Scientist: What surface does this nanobody cover on its target, a bacterial MbtH-like domain-containing protein?

Colleague: It spans a strand, a helix and the loop following that helix, mixing exposed backbone with hydrophobic and charged side chains. All structures and changes in binding here come from computation, not measurement.

Scientist: I number each chain sequentially, without an antibody scheme.

Target: MSWDHPDTHFHVVRNEEGQYSIWPDYKTVPAGWESTGFQGGRDECLAHIDTVWTDMRPLSLQRALAGA

Starting nanobody: QVQLQESGGGLVQAGGSLRLSCAASGGTSSVIIMAWFRQAPGKAREFAAGIKTISGSTDYEDSVKGRFTISRDNAKNTMYLQMNSLKPEDTAVYYCAAHDAERPEGATTWEEGYYWGKGTQVTVSS

The two are predicted to dock like this:
């Protein structure tokens, strides 16, 4: 099933930088990303990301600025 | 592929204002964040401001809050950064960035999660 198919089902994935993306449920999640447990159609997943991604600063940049 | 073109940079005196623009083209339907990052000479690239494309919610680095305003014209796929009360410390190359939610590649750095513009120079003289 292609990404553009209206029936394609996705899950929301997150990386170690706190960045979010969508991934089709029929494919293995790429290295460096983990499923968050949220699933739905494309637009539902995009709207979910808009809600949950509250701090847009990459985590590694935040650590560098704090002097870690 | 998302393509980003910045404009509006230049030289301005401290206390002055500039407005940056970033026009986005290509496949933008899954871009969920657009942001401005900046990099001063000898410093790491830092987040300045970001906007979510669906809700319009904004986020700002503490050093620019109250002085910078990010906005977006959805119809034109163009993001703006209004920079007021500019200080010499704001001197940097300003980069437009866009995060496409359909591109979760195996990135080793956070920069790989964004499409990037070429940058526009902002210089604030004292």
């Amino acid at each position: 099933m292609s990404w553009d198919h209206p029936d394609t089902h996705f899950h929301v994935v997150r990386n170690e930088e706190g960045q979010y993306s969508i991934w089709p449920d029929y494919k293995t999640v790429p290295a460096g990303w983990e499923s968050t447990g949220f699933q739905g159609g494309r637009d539902e997943c995009l709207a979910h990301i808009d809600t949950v991604w509250t701090d847009m600063r990459p985590l590694s940049l935040q650590r560098a600025l704090a002097g870690a | 592929q998302v393509q980003l073109q910045e404009s509006g940079g230049g030289l301005v005196q401290a206390g002055g204002s500039l407005r940056l623009s970033c026009a986005a083209s290509g496949g933008t339907s899954s871009v969920i964040i657009m942001a401005w990052f900046r990099q001063a000479p000898g410093k790491a690239r830092e987040f300045a401001a970001g906007i979510k494309t669906i809700s319009g919610s904004t986020d700002y680095e503490d050093s620019v809050k109250g002085r910078f305003t990010i906005s977006r014209d959805n119809a034109k796929n163009t993001m703006y950064l209004q920079m007021n009360s500019l200080k010499p410390e704001d001197t940097a190359v300003y980069y437009c960035a866009a995060h496409d939610a359909e591109r979760p590649e195996g990135a080793t750095t956070w920069e790989e999660g964004y499409y990037w513009g070429k940058g526009t120079q902002v210089t604030v003289s004292s």

What does the first step, I33R/H99Y/W110I, do?

Colleague: It is computed to be favorable and becomes the template. In CDR1, R33 keeps isoleucine's packing and adds hydrogen bonds to the target's W53 and D55 backbone. In CDR3, Y99 retains histidine's contacts while reaching target Q19 and S21, and I110 trades target P58 for S60 and A64. No substitution can take sole credit.

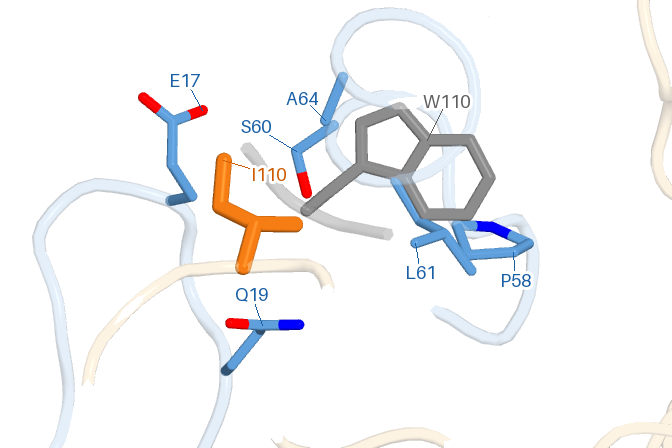
W110I beside target E17, Q19, P58, S60, L61 and A64, with the old side chain gray, the new orange and target residues blue. Only one of the repeated predictions is pictured each time, with dashes for its possible hydrogen bonds; the text follows the consensus of the predictions, so the two can differ.

Scientist: And K52N/S57T/R103P/I110F?

Colleague: That is computed to be strongly unfavorable. In CDR2, the shorter N52 bonds to target D50 but loses lysine's hold on W53 and M56, while T57 remains marginal. P103 cannot donate arginine's hydrogen bonds to target Q19 and S21, and F110 leaves S60 and L61.

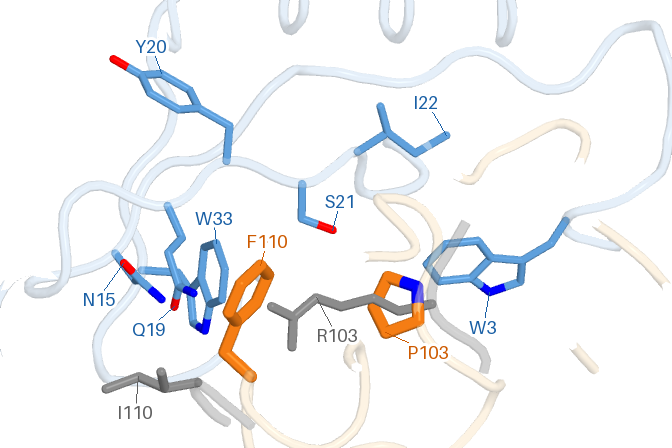
I110F/R103P near target W3, Q19, S21 and W33, with the old binder laid onto the new pose.

Scientist: What about I32L/R103I/T109S/I110L?

Colleague: The set is computed to be unfavorable. L32 loses target W53, L110 loses L61 and A64, and I103 replaces hydrogen bonds with packing. Position 109 had little contact to lose. Even isoleucine and leucine may not be interchangeable here.

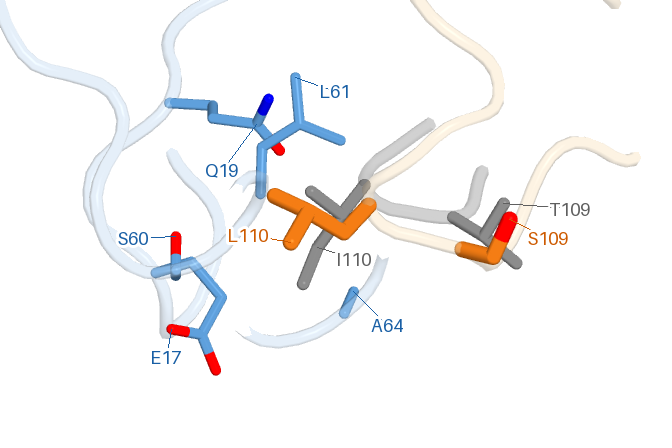
I110L/T109S with target E17, Q19, S60, L61 and A64.

Scientist: How does Y99N fare alone?

Colleague: It is computed to be very unfavorable. Asparagine still touches target W53 but gives up tyrosine's packing on Q19 and Y20 and its hydrogen bonds to Y20 and S21. It seems too short to bridge them.

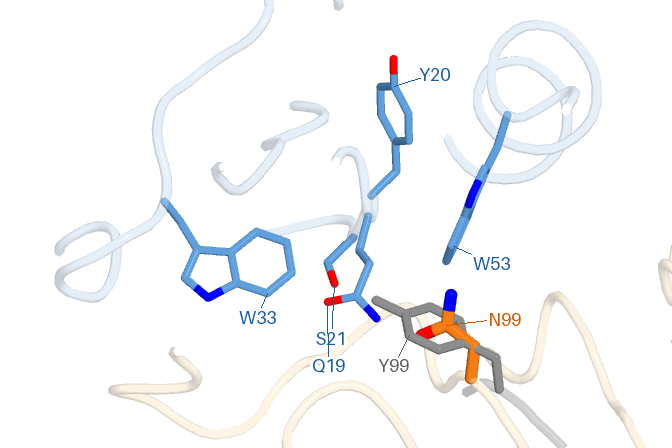
Y99N with target Q19, Y20, S21 and W53.

Scientist: And G50I, in CDR2?

Colleague: This one is computed to be favorable, and the template takes it up. Glycine only grazes target M56, whereas isoleucine rests against M56 and P58, probably filling a hydrophobic gap.

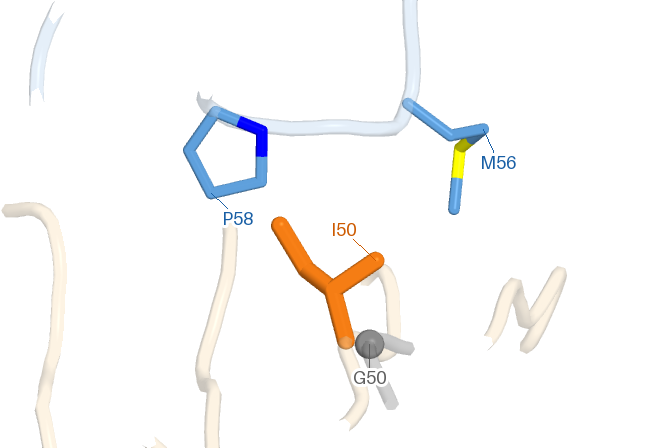
G50I beside target M56 and P58.

Scientist: What happens with Y114L, in CDR3?

Colleague: Its effect is computed to be sharply unfavorable. Tyrosine lies against target L61, while leucine merely brushes L65. Framework F37 also loses target P58 and Q62, so the ring may support neighboring contacts.

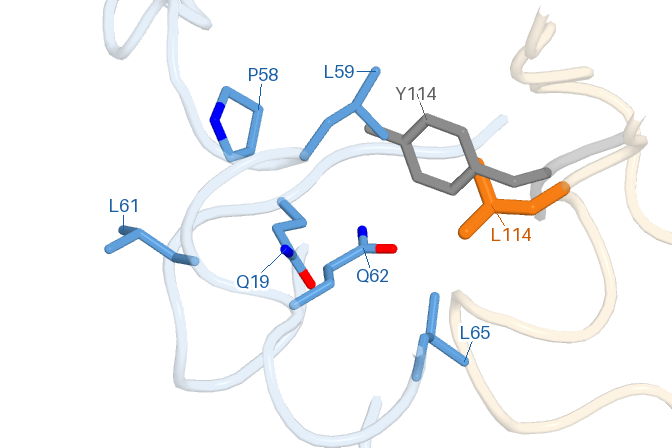
Y114L with target P58, L61, Q62 and L65.

Scientist: Suppose we take S30W/I54H/S55I.

Colleague: Together they are computed to be highly unfavorable. In CDR1, W30 gains packing on target W3, F10 and I22 but loses serine's hydrogen bond to R42. In CDR2, H54 leaves target L46, and I55 drops serine's hydrogen bonds to D50. The added bulk apparently cannot compensate.

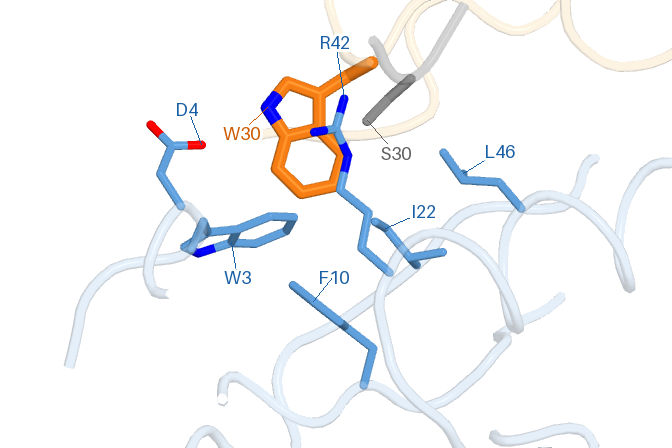
S30W with target W3, F10, I22, R42 and L46.

Scientist: And G106L, in CDR3?

Colleague: It is computed to be about neutral, so the template stands. Glycine has no stable contact, and leucine nestles among target S21, W23, P30 and W33. However, binder R103 loses target Q19 and W33, which may cancel the gain.

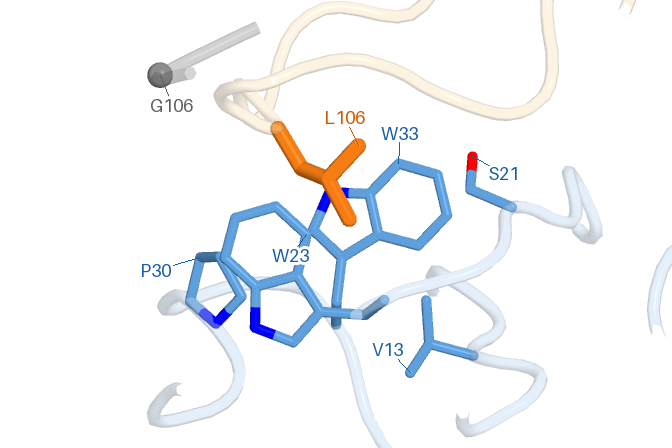
G106L among target S21, W23, P30 and W33, with the old binder laid onto the new pose.

Scientist: What does D59Y do in CDR2?

Colleague: This too is computed to be roughly neutral and is not kept. Both residues touch target M56, and tyrosine replaces aspartate's salt bridge to R57 with packing, seemingly an even exchange.

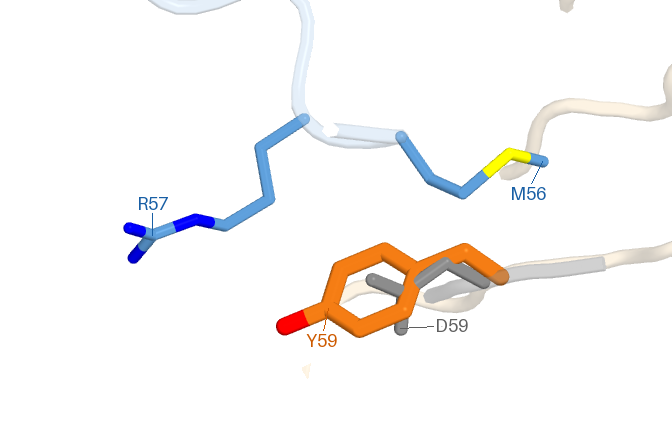
D59Y beside target M56 and R57.

Scientist: How about R33W/I50L/I54L/Y114D?

Colleague: The combination is computed to be severely unfavorable. W33 on the binder keeps target W53 but forfeits arginine's hydrogen bonds. L50 loses target P58, and D114 loses L61. Only L54 preserves the old contacts, with target L46 and D50.

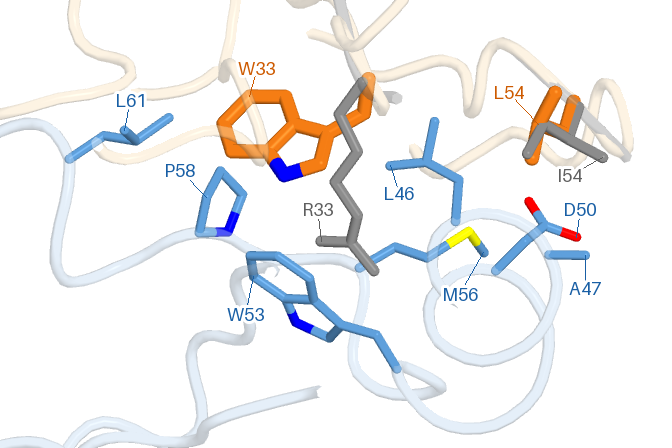
R33W/I54L with target L46, D50, W53 and M56.

Scientist: And I32M/S55Y/E102I?

Colleague: They are computed to be unfavorable. M32 shifts from target W53 to D50, and Y55 leans on D50 without serine's hydrogen bonds. In CDR3, I102 keeps target I22 but cannot form glutamate's salt bridge with R42. Packing seems a poor replacement for these polar pairings.

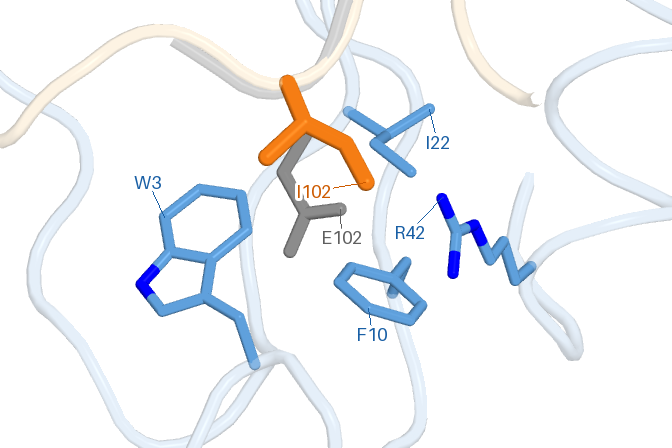
E102I with target W3, F10, I22 and R42.

Scientist: What comes of R33D/Y99G/I110E/Y114F?

Colleague: That step is computed to be deeply unfavorable, with no reliable pose to read contacts from. It removes the arginine and tyrosine that flank target W53 and puts an acid where isoleucine meets E17, so repulsion may contribute.

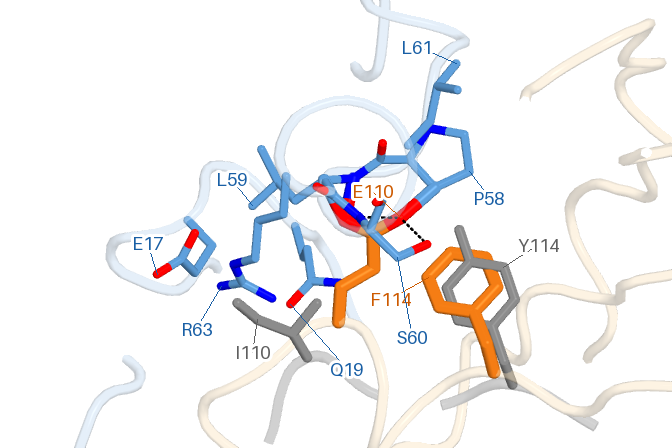
I110E/Y114F with target E17, Q19, S60 and L61.

Scientist: And Y99S by itself?

Colleague: Serine is computed to be strongly unfavorable. It scarcely reaches target W53 and loses Y20 and S21. A hydroxyl apparently needs tyrosine's ring to position it here.

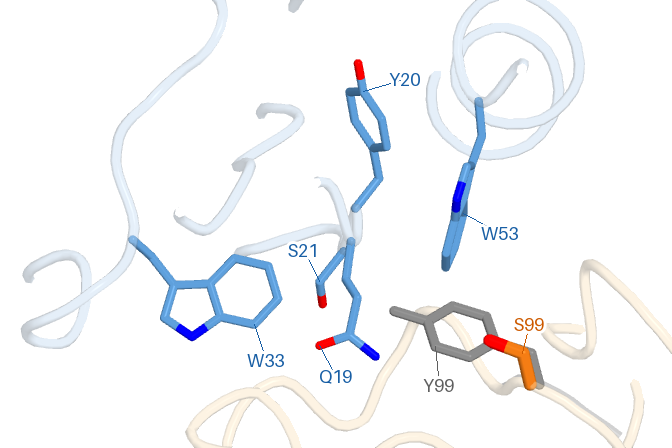
Y99S with target Q19, Y20, S21 and W53.

Scientist: What of R33A/Y99T/I110Y?

Colleague: The result is computed to be very unfavorable. A33 loses the hydrogen bonds to target W53 and D55, and T99, like serine, only skims W53. Y110 moves from target E17, S60 and L61 toward W33 and P58.

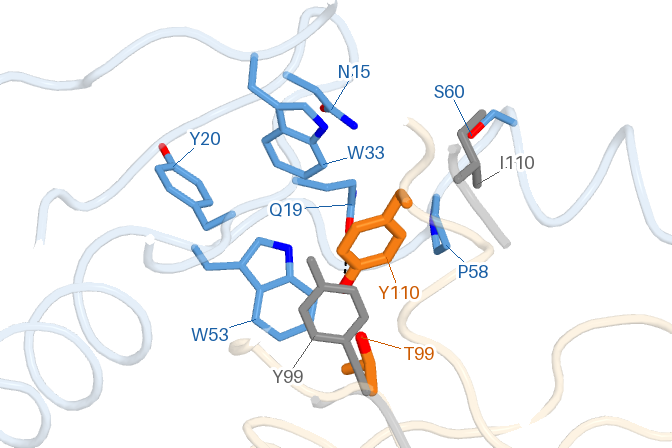
I110Y/Y99T with target Q19, Y20, W33, W53 and P58.

Scientist: And S29Y/R33T/T58A/A101W?

Colleague: These are computed to be highly unfavorable, and the pose is uncertain. Binder S29 and T58 had only glancing contacts. Losing R33 may matter, or tryptophan may crowd the backbone pairing of binder A101 with target I22.

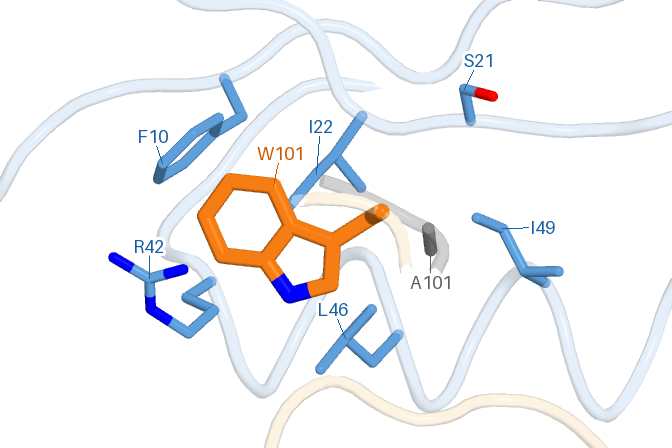
A101W near target F10, S21, I22 and I49, with the variant laid onto the earlier design's pose.

Scientist: How does S29Q/G106L/T108P/Y114W fare?

Colleague: It is computed to be favorable and becomes the template. L106 again settles against target W23, P30 and W33, and binder A107 bonds to W33 as P108 gives up threonine's backbone bond there. W114 keeps target L61, and Q29 stays peripheral. Since G106L alone is about neutral, its companions probably matter, though the contacts don't show which.

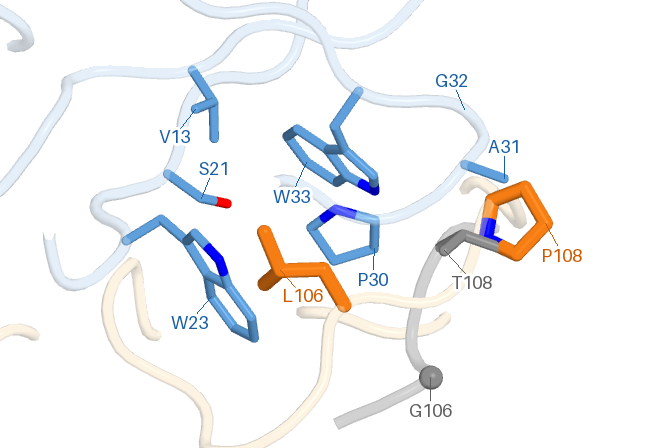
G106L/T108P with target W23, P30, A31, G32 and W33, with the old binder laid onto the new pose.

Scientist: And Q29S/R33A/I110Y?

Colleague: That is computed to be sharply unfavorable. S29 gains a hydrogen bond to target R42, but A33 loses W53 and D55, and Y110 loses S60 and L61. Binder Y99 is unchanged, so it is evidently not enough alone.

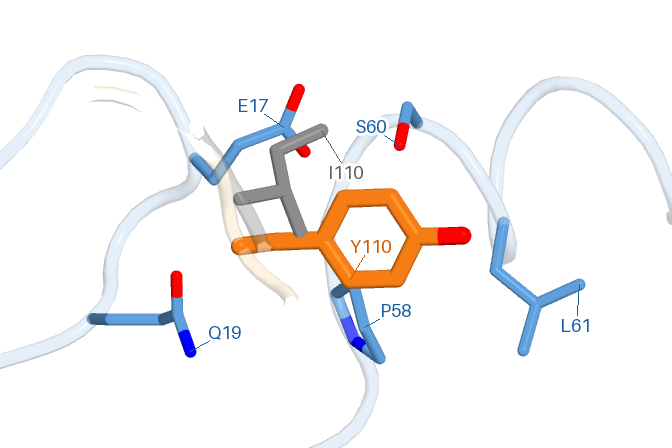
I110Y with target E17, Q19, S60 and L61.

Scientist: What about S55Y/Y99E/A101N/R103I?

Colleague: The change is computed to be severely unfavorable, and the binder cannot be placed with confidence. It removes side chains that hydrogen-bond to target D50 and S21 and alters the residue paired with I22. Losing Y99 is a plausible cause, given the single substitutions.

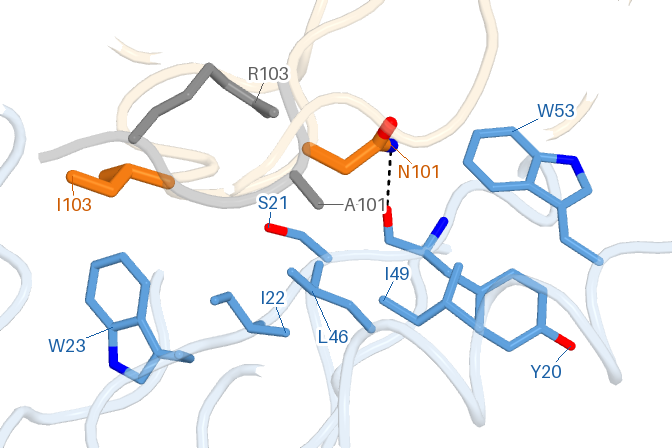
A101N/R103I with target Y20, S21, I22 and W23.

Scientist: And I54E/S55I/R103M/W114M?

Colleague: This is computed to be strongly unfavorable, again without a trustworthy pose. Glutamate would sit near target D50, risking repulsion. The side chains bonding to target D50 and S21 and the ring on L61 also disappear.

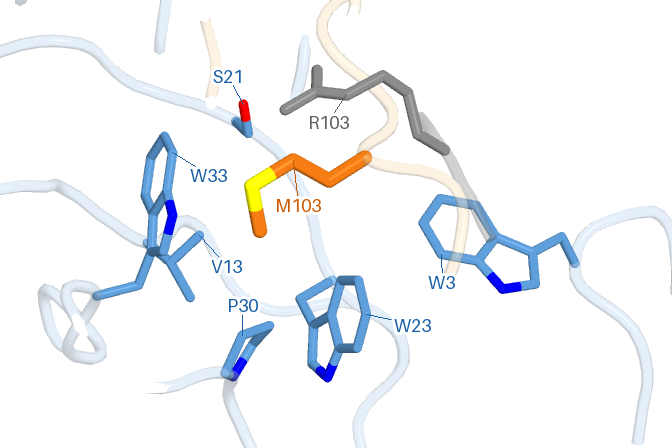
R103M with target W3, S21, W23 and W33.

Scientist: Which design comes out best overall?

Colleague: The template carrying S29Q/I33R/G50I/H99Y/G106L/T108P/I110/Y114W, where I110 replaces the original tryptophan. Its interface is confidently modelled, and it is predicted to bind far better than the start.

Final nanobody: QVQLQESGGGLVQAGGSLRLSCAASGGTQSVIRMAWFRQAPGKAREFAAIIKTISGSTDYEDSVKGRFTISRDNAKNTMYLQMNSLKPEDTAVYYCAAYDAERPELAPTIEEGWYWGKGTQVTVSS

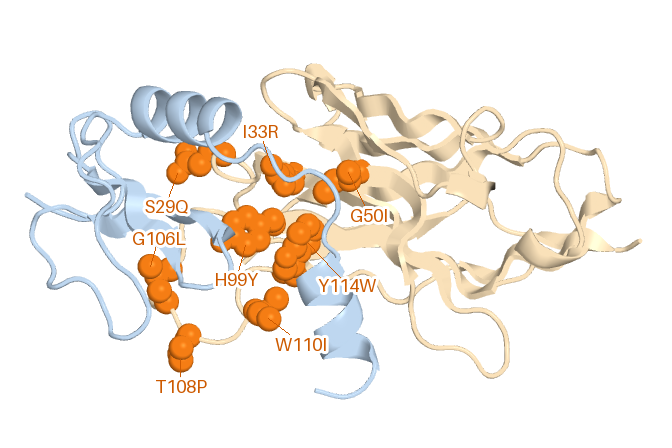
The whole final complex, with the target pale blue, the binder pale orange and side chains differing from the start as orange spheres.

Scientist: So what does this target want from a binder?

Colleague: The predictions favor tyrosine at binder position 99, bridging target Y20, S21 and W53, isoleucine at 50 against M56 and P58, and a large aromatic at 114 on L61. Single substitutions support these three.

Combined steps suggest arginine at 33 for the target's W53 and D55 backbone, isoleucine at 32 against its helix, and isoleucine at 110 beside E17, S60 and L61. They also favor keeping binder K52, I54 and S55 around target D50, A101 paired with I22, E102 opposite R42 and R103 on S21. Binder position 59 accepts aspartate or tyrosine, and L106 accompanies a predicted gain only alongside other substitutions.

The predictions argue against short side chains at 99 and leucine at 114. More tentatively, they discourage acids facing target E17 or D50, and trading established hydrogen bonds for bulk.